# Antibody Fv design against Symmachiella dihydrolipoamide acetyltransferase

Target, dihydrolipoamide acetyltransferase from Symmachiella (possibly a single domain): MAVAIVVPQLGLEGQPLQVSLWFVDVGQEVLAGDRLVEVMLPGMTFDISASCNGTLAAIDVREGASIAEGETLGKIHPA

Starting Fv, with heavy chain (HC) and light chain (LC) each numbered sequentially: VH: EVKLVESGGGLVKPGGSLKLSCAASGFTISSYGMSWVRQTADKRLEWVASIIPDGTRLYSGSVKGRFTISRDIARNILYLQMSSLRSEDTAMYYCARSEDLLSQKAYWGQGTLVTVSA VL: DVVVTQTPLSLPVSLGDQASISCRSSQSLLNSDGDNLLEWYLQKPGQSPKLLIYKASNRHSGVPDRFSGSGSGTDFTLKISRVEAEDLGVYYCFQARENPHTFGGGTKLEIK

Predicted complex (target, then binder):
């Protein structure tokens, strides 16, 4: 079953978020804790990390796109 | 009971690197938001970086691309890897535990001094 | 970034006096739950900061009741009803409403 890569709930309350950079490509192997995607907002960034070992299966939201908390950005096929 | 002890500070030249450690005891670091906060000579406090229980890492824009927060859960140690250091990074670096995700920093270490000078 | 501005920068007092420190925020710190996400910290000389007040008015465990916080929205006050020698140091307000979270510039409480 594919695992969603989800923007965490950080109490951002509608602050503008944008995908900054994907660190991995579709088809790439990932380990739990690996950096997958950087999100930026004014004054800071945060990284979303792999929740499990597996392979990056999809990038649903490209670099530069506006996003929100709780949004799915991509998927991992678990190992 | 709850204790945080920073180490790894020192004198480093601009462009250099340094890795700070925060040894935690009395609690499990993966259960709390953990932060690095720095204090410059003028006594101003600035949040630097945080890691929360699910592993999300957050960085101030002032250190973007230069600092990496991490943790070793088995050893109960929080880290800050600093690179491309600038004189503006000179500060006392504290680690802190938040009681409510990223707020209510009730526990702080004693700090470790980082000096960036030619 | 949300800016929090403290006044005064220095506050000389006599022991036993009431002290009052102001923190003003560039944006409202009230969240959707009705909480004002403002905290107060004290850094005594040679020590790390210590949490005094959270959510504008709640004392952290172990903080004496002579410390009280008040205010809402953008204007907040920390009061010390009877200053003791152990209260000397630098007081910081801290907003946790909007990321990145930010500290005020500090208010030094000192004996005149």
């Amino acid at each position: 079953m594919a695992v969603a890569i989800v923007v965490p709930q950080l109490g951002l309350e509608g602050q503008p978020l944008q995908v900054s950079l994907w660190f991995v490509d579709v088809g790439q192997e990932v380990l739990a804790g690996d950096r997958l995607v950087e999100v930026m907002l004014p004054g800071m960034t945060f990284d979303i990390s792999a929740s499990c070992n597996g392979t990056l299966a999809a990038i649903d939201v490209r670099e530069g796109a506006s996003i929100a908390e709780g949004e799915t950005l991509g998927k991992i096929h678990p190992a | 009971e709850v204790k945080l002890v920073e180490s790894g500070g020192g004198l480093v030249k601009p462009g250099g690197s340094l890795k700070l450690s925060c040894a935690a005891s009395g609690f499990t670091i993966s259960s709390y938001g953990m932060s690095w906060v720095r204090q410059t000579a003028d006594k101003r406090l600035e949040w630097v970086a945080s890691i929360i229980p699910d592993g999300t890492r957050l960085y101030s824009g002032s250190v973007k691309g230069r600092f990496t927060i991490s943790r070793d859960i088995a050893r109960n140690i929080l880290y800050l890897q600093m690179s491309s250091l600038r004189s503006e990074d000179t500060a006392m670096y504290y680690c802190a535990r938040s009681e409510d995700l990223l707020s209510q920093k009730a526990y702080w270490g004693q700090g470790t001094l980082v000096t960036v000078s030619a | 970034d949300v800016v929090v501005t403290q006044t005064p920068l220095s506050l000389p007092v006599s022991l036993g006096d009431q002290a009052s420190i102001s923190c003003r925020s560039s944006q409202s710190l009230l969240n959707s739950d009705g909480d004002n996400l403002l905290e107060w910290y004290l850094q005594k000389p040679g020590q790390s900061p210590k949490l005094l007040i959270y959510k504008a008015s709640n004392r952290h465990s172990g903080v004496p009741d002579r410390f009280s916080g008040s205010g809402s929205g953008t204007d907040f006050t920390l009061k010390i009803s009877r200053v003791e020698a152990e209260d000397l140091g630098v007081y910081y307000c801290f907003q946790a409403r909007e990321n990145p979270h930010t500290f005020g510039g500090g208010t030094k409480l000192e004996i005149k």

All structures and binding effects described here were predicted by computation, not measured.

## Step 1: HC Y59L

HC Y59, in CDR-H2, formed a backbone-to-backbone hydrogen bond with target T45. The Y59L variant was dropped, as it was predicted to bind far worse than the starting design. Leucine kept that bond, so the contacts did not explain the loss.

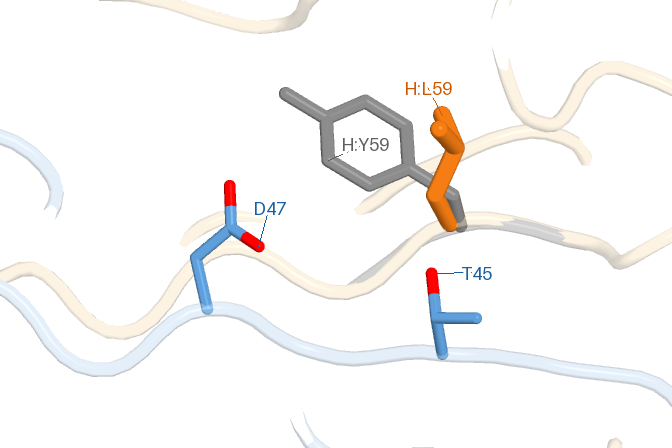
HC Y59L near target T45 and D47, with the old side chain gray, the new one orange and target residues blue. In every panel, a dashed line is a polar contact in that particular model; the discussion ignores those that don't recur across predictions.

## Step 2: LC P100D

LC P100, in CDR-L3, rested against target G43 and M44. For P100D, binding was expected to fall sharply. The variant could not be placed reliably on the target. Aspartate probably suited this nonpolar spot poorly, and it lacked the ring that restrains proline's backbone.

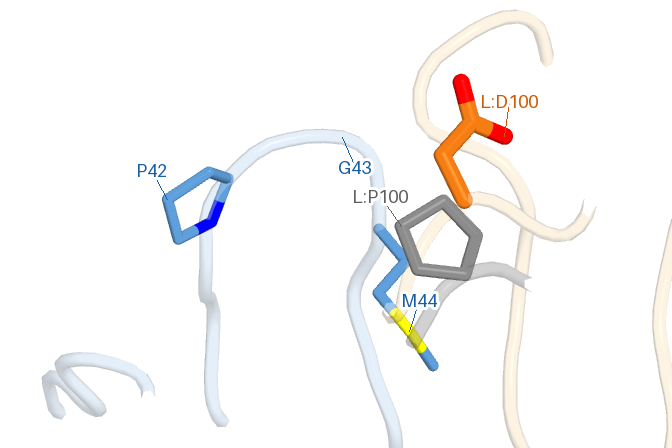
LC P100D near target P42, G43 and M44.

## Step 3: LC R97Y

LC R97, in CDR-L3, formed a salt bridge with target E13. In the R97Y variant, the predicted association was weaker than in the current lead. Tyrosine still lay against E13, but a neutral ring presumably could not make up for the lost charge pairing.

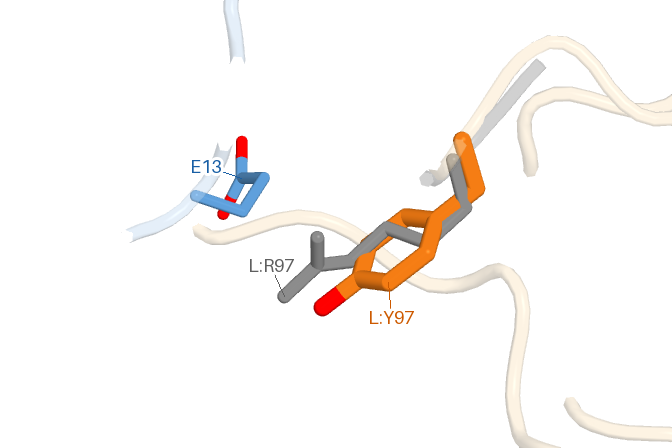
LC R97Y near target E13.

## Step 4: LC S32R

LC S32, in CDR-L1, only grazed target E13. With S32R, the modelled Fv gripped the target less well. Arginine also just brushed E13 and formed no salt bridge, so it may have added bulk without gaining a partner for its charge.

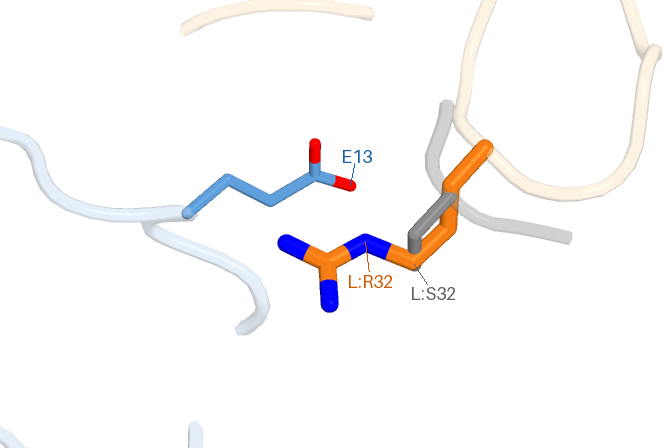
LC S32R near target E13.

## Step 5: LC R97P

This mutation put proline in place of LC R97, the salt-bridge partner of target E13. The variant was predicted to bind much worse and was set aside. Proline made only glancing contact with target L10, G11 and L12. The LC S32 backbone gained a hydrogen bond to E13, while LC E98 lost its contact with target Q15. Losing the charge pair was the likely cost, perhaps compounded by a change in loop shape.

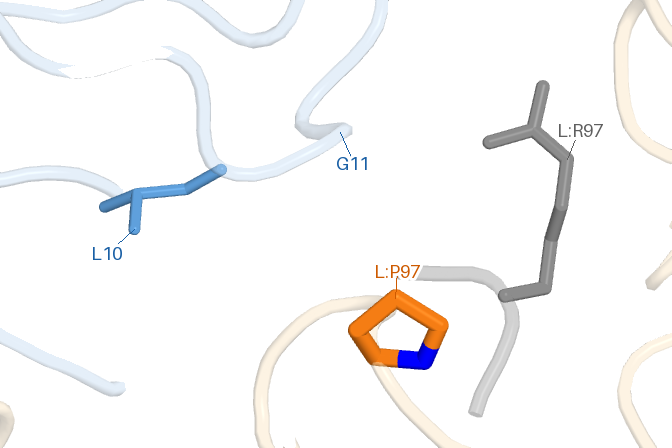
LC R97P near target L10 and G11, with the old binder laid onto the new pose.

## Step 6: LC R97S

Serine was next to replace LC R97, opposite target E13. For R97S, the model expected a steep fall in binding. The short side chain no longer reached E13, and the residue merely skimmed target G11. All three replacements had lost the salt bridge, and tyrosine may have suffered least because it still touched E13.

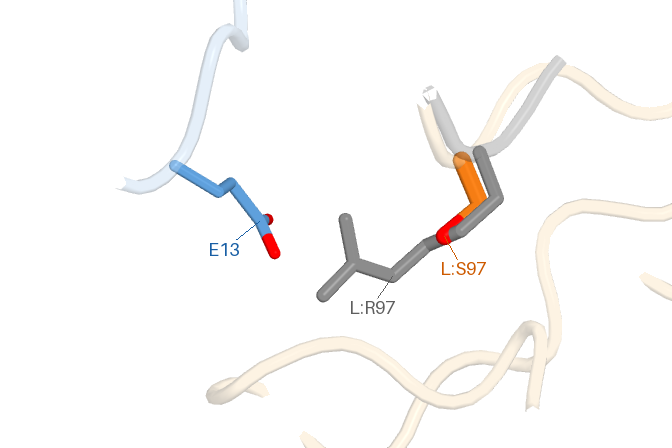
LC R97S near target E13.

## Step 7: HC L101H

HC L101, in CDR-H3, packed against target L10. The L101H variant had a weaker computed hold on the target than the current lead. Histidine made only marginal contact with target Q9 and L10, suggesting that a polar ring was a poor substitute for leucine meeting leucine.

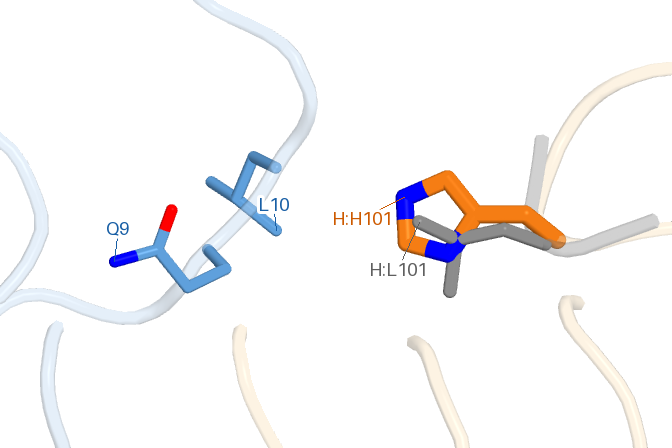
HC L101H near target Q9 and L10.

## Step 8: LC E98L

LC E98, in CDR-L3, lay against target Q15. With E98L, the Fv was predicted to grip better, and this variant became the current lead. Leucine kept the Q15 contact, and the LC S32 backbone gained a hydrogen bond to target E13. Removing a negative charge near E13 may have eased repulsion, while leucine could still cover the nonpolar part of Q15.

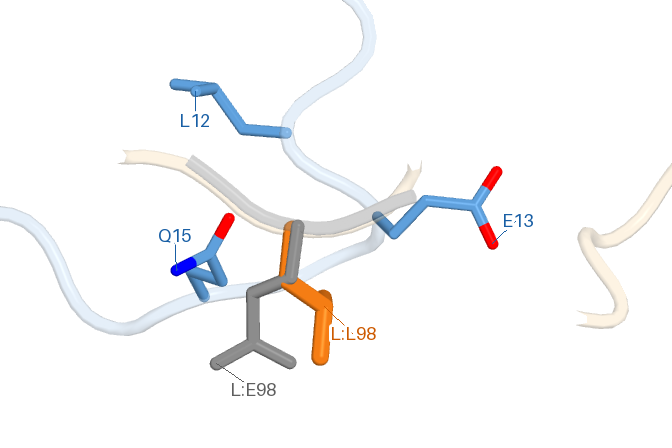
LC E98L near target L12, E13 and Q15.

## Step 9: HC T56H

In the new lead, HC T56 of CDR-H2 sat against target P8 and F46. The T56H variant was discarded, with far worse predicted binding. Histidine kept P8, traded F46 for target I48 and hydrogen-bonded to the backbone of target S49. The HC G55 backbone also bonded to S49, and LC N99 to the backbone of target L10. However, HC L101 lost L10, and LC S32 lost its hydrogen bonding to target E13. The larger ring probably shifted the Fv, costing more than the new bonds returned.

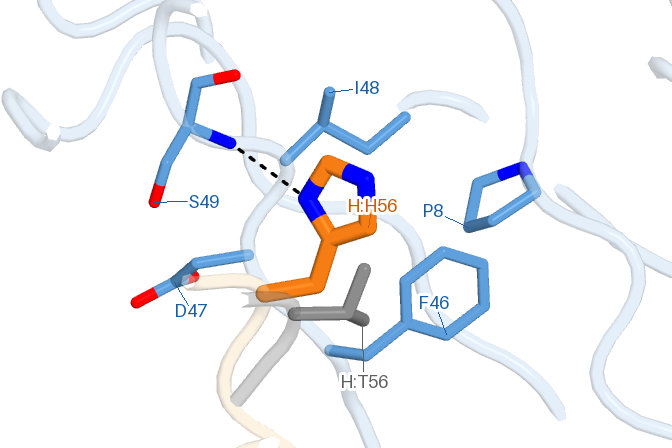
HC T56H near target P8, F46, D47, I48 and S49.

## Step 10: LC N99F

LC N99, in CDR-L3, touched target L12 and M44, and its backbone hydrogen-bonded to target Q15. For N99F, the model expected binding to rise, and the mutation joined LC E98L in the current lead. Phenylalanine kept those contacts and reached target L10, while HC R57 gained a hydrogen bond to target S49. A nonpolar side chain likely suited this patch of leucines and methionine better than an amide did.

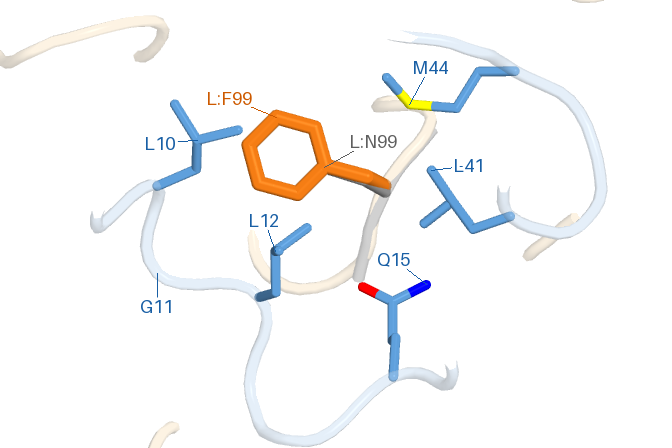
LC N99F near target L10, G11, L12, Q15, L41 and M44.

## Step 11: LC F99L

LC F99 now covered target L10, L12 and M44, with its backbone bonded to target Q15. In the F99L variant, the predicted association was about as strong as in the current lead, which stayed unchanged. Leucine preserved all these contacts, and HC L58 picked up L10. An aromatic ring appeared unnecessary here.

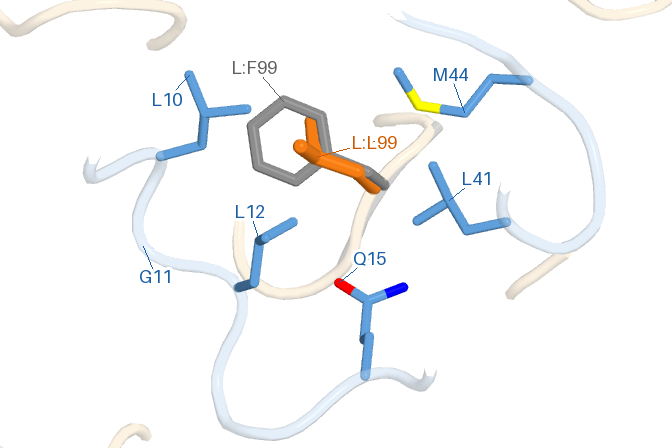
LC F99L near target L10, G11, L12, Q15, L41 and M44.

## Step 12: LC S32T

By this point, LC S32 hydrogen-bonded to target E13 through both backbone and side chain. With S32T, the modelled grip was about the same, and serine was retained. Threonine bonded in the same way, so either small hydroxyl side chain seemed to serve.

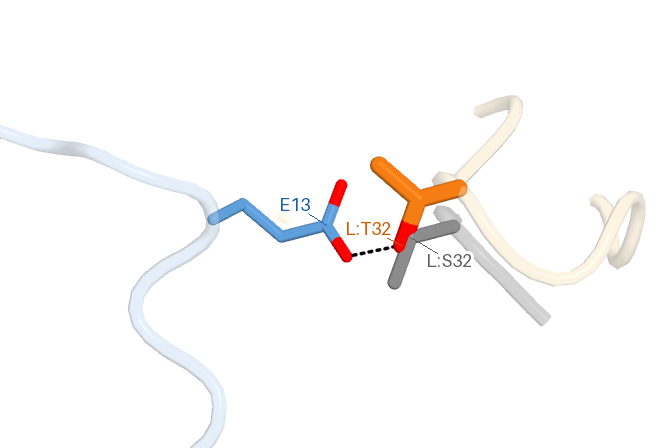
LC S32T near target E13.

## Step 13: HC L58Y

HC L58, in CDR-H2, nestled against target M44 and F46. The L58Y variant was predicted to bind far worse and was dropped. No dependable bound arrangement emerged, leaving the cause uncertain. Tyrosine may have been too large for the space between the partners.

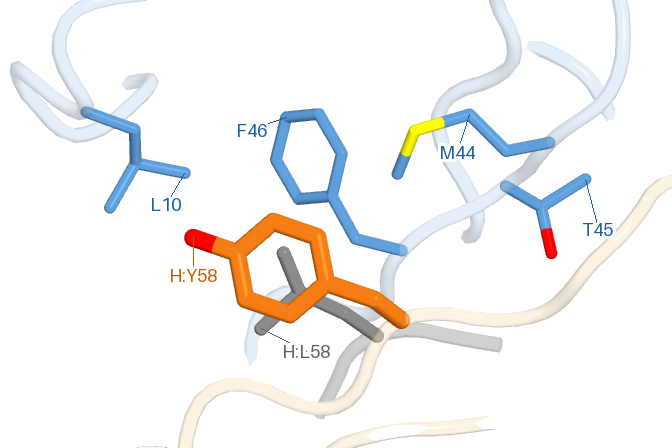
HC L58Y near target L10, M44, T45 and F46.

## Step 14: HC L58I

Isoleucine then replaced HC L58 against target M44 and F46. For L58I, binding was expected to fall. Isoleucine kept both neighbours and added target L10, but LC P100 lost its contact with M44. Since the two side chains are the same size, branching closer to the backbone probably disturbed the fit.

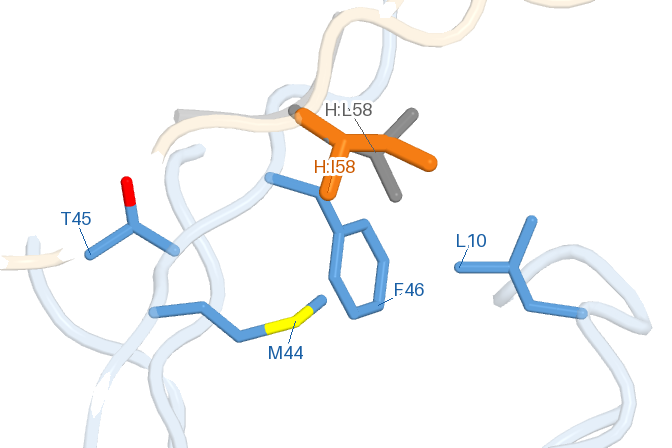
HC L58I near target L10, M44, T45 and F46.

## Step 15: LC F99I

Isoleucine was also tried at LC F99, which contacted target L10, L12 and M44. The F99I variant's computed hold roughly matched that of the current lead, so phenylalanine stayed. Isoleucine exchanged L10 for target L41, keeping L12, M44 and the backbone bond to target Q15. Hydrophobicity seemed to matter more here than exact shape.

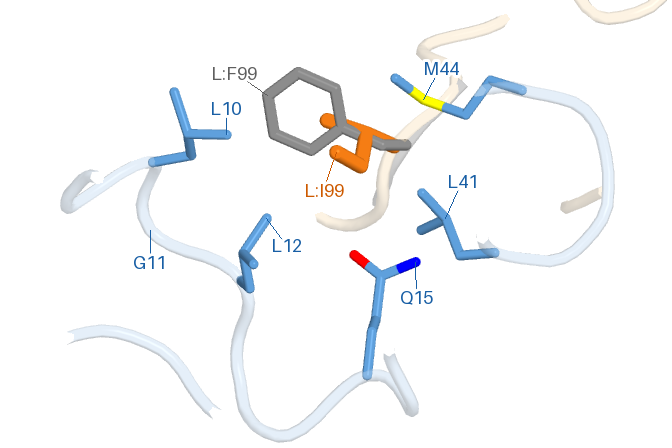
LC F99I near target L10, G11, L12, Q15, L41 and M44.

## Step 16: HC L58W

This mutation placed tryptophan at HC L58, beside target M44 and F46. With L58W, the predicted grip was much worse. Tryptophan spread across target L10, L12, M44 and F46, but HC T56 lost target P8 and LC F99 lost L10. The ring likely crowded its neighbours, consistent with a site closely fitted to leucine.

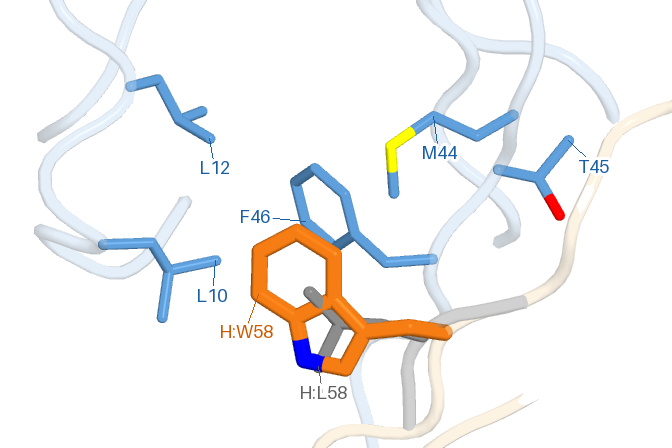
HC L58W near target L10, L12, M44, T45 and F46.

## Step 17: HC I52Y

HC I52, in CDR-H2, made only faint contact with target L10. The I52Y variant was predicted to bind worse and was not kept. Tyrosine pressed against L10 and hydrogen-bonded to its backbone, and HC T56 moved from target P8 to L10. Both HC L101 and LC F99 lost L10, so tyrosine apparently displaced useful packing instead of adding to it.

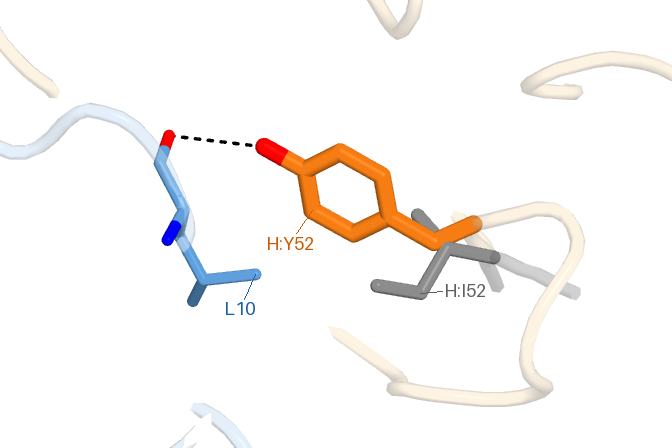
HC I52Y near target L10.

## Final design

The best design carried LC E98L+N99F. It was predicted to bind far better than the starting Fv, and its interface was modelled with confidence.

Final sequence: VH: EVKLVESGGGLVKPGGSLKLSCAASGFTISSYGMSWVRQTADKRLEWVASIIPDGTRLYSGSVKGRFTISRDIARNILYLQMSSLRSEDTAMYYCARSEDLLSQKAYWGQGTLVTVSA VL: DVVVTQTPLSLPVSLGDQASISCRSSQSLLNSDGDNLLEWYLQKPGQSPKLLIYKASNRHSGVPDRFSGSGSGTDFTLKISRVEAEDLGVYYCFQARLFPHTFGGGTKLEIK

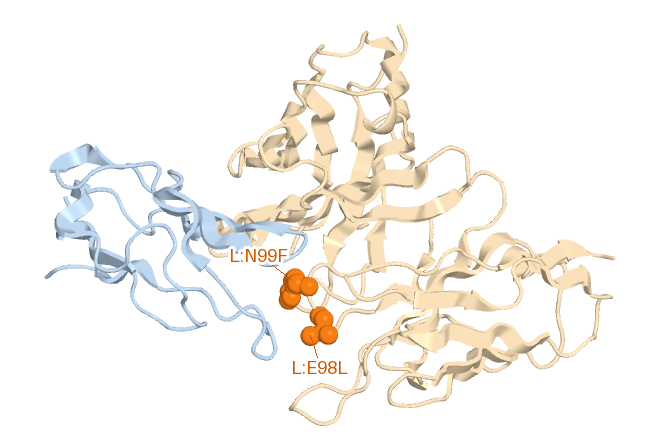
The final complex, with the target pale blue, the Fv pale orange and the side chains of LC E98L+N99F as orange spheres.

## What the target wants from a binder

The predictions favored close nonpolar coverage of target L10, L12, M44 and F46. LC 99 did well with phenylalanine, leucine or isoleucine, whereas HC 58 preferred leucine to every alternative tried. HC L101 on target L10, HC T56 on target P8 and F46, and LC P100 on target G43 and M44 were best left alone. Framework HC W47 also lay against M44.

Around target E13, the predictions favored arginine at LC 97, serine or threonine at LC 32, and leucine over glutamate at LC 98, beside target Q15. Backbone hydrogen bonds tied HC R57, Y59 and G61 to target D47, T45 and G43, respectively. Tyrosine was preferred to leucine at HC 59, for reasons that remained unclear. In the final model, HC K64 also formed a salt bridge with target E38.

The predictions argued against removing the salt bridge to E13, placing polar or charged side chains on the hydrophobic patch, and introducing rings at HC 52, 56 or 58. New contacts there were repeatedly accompanied by losses elsewhere and by weaker predicted binding.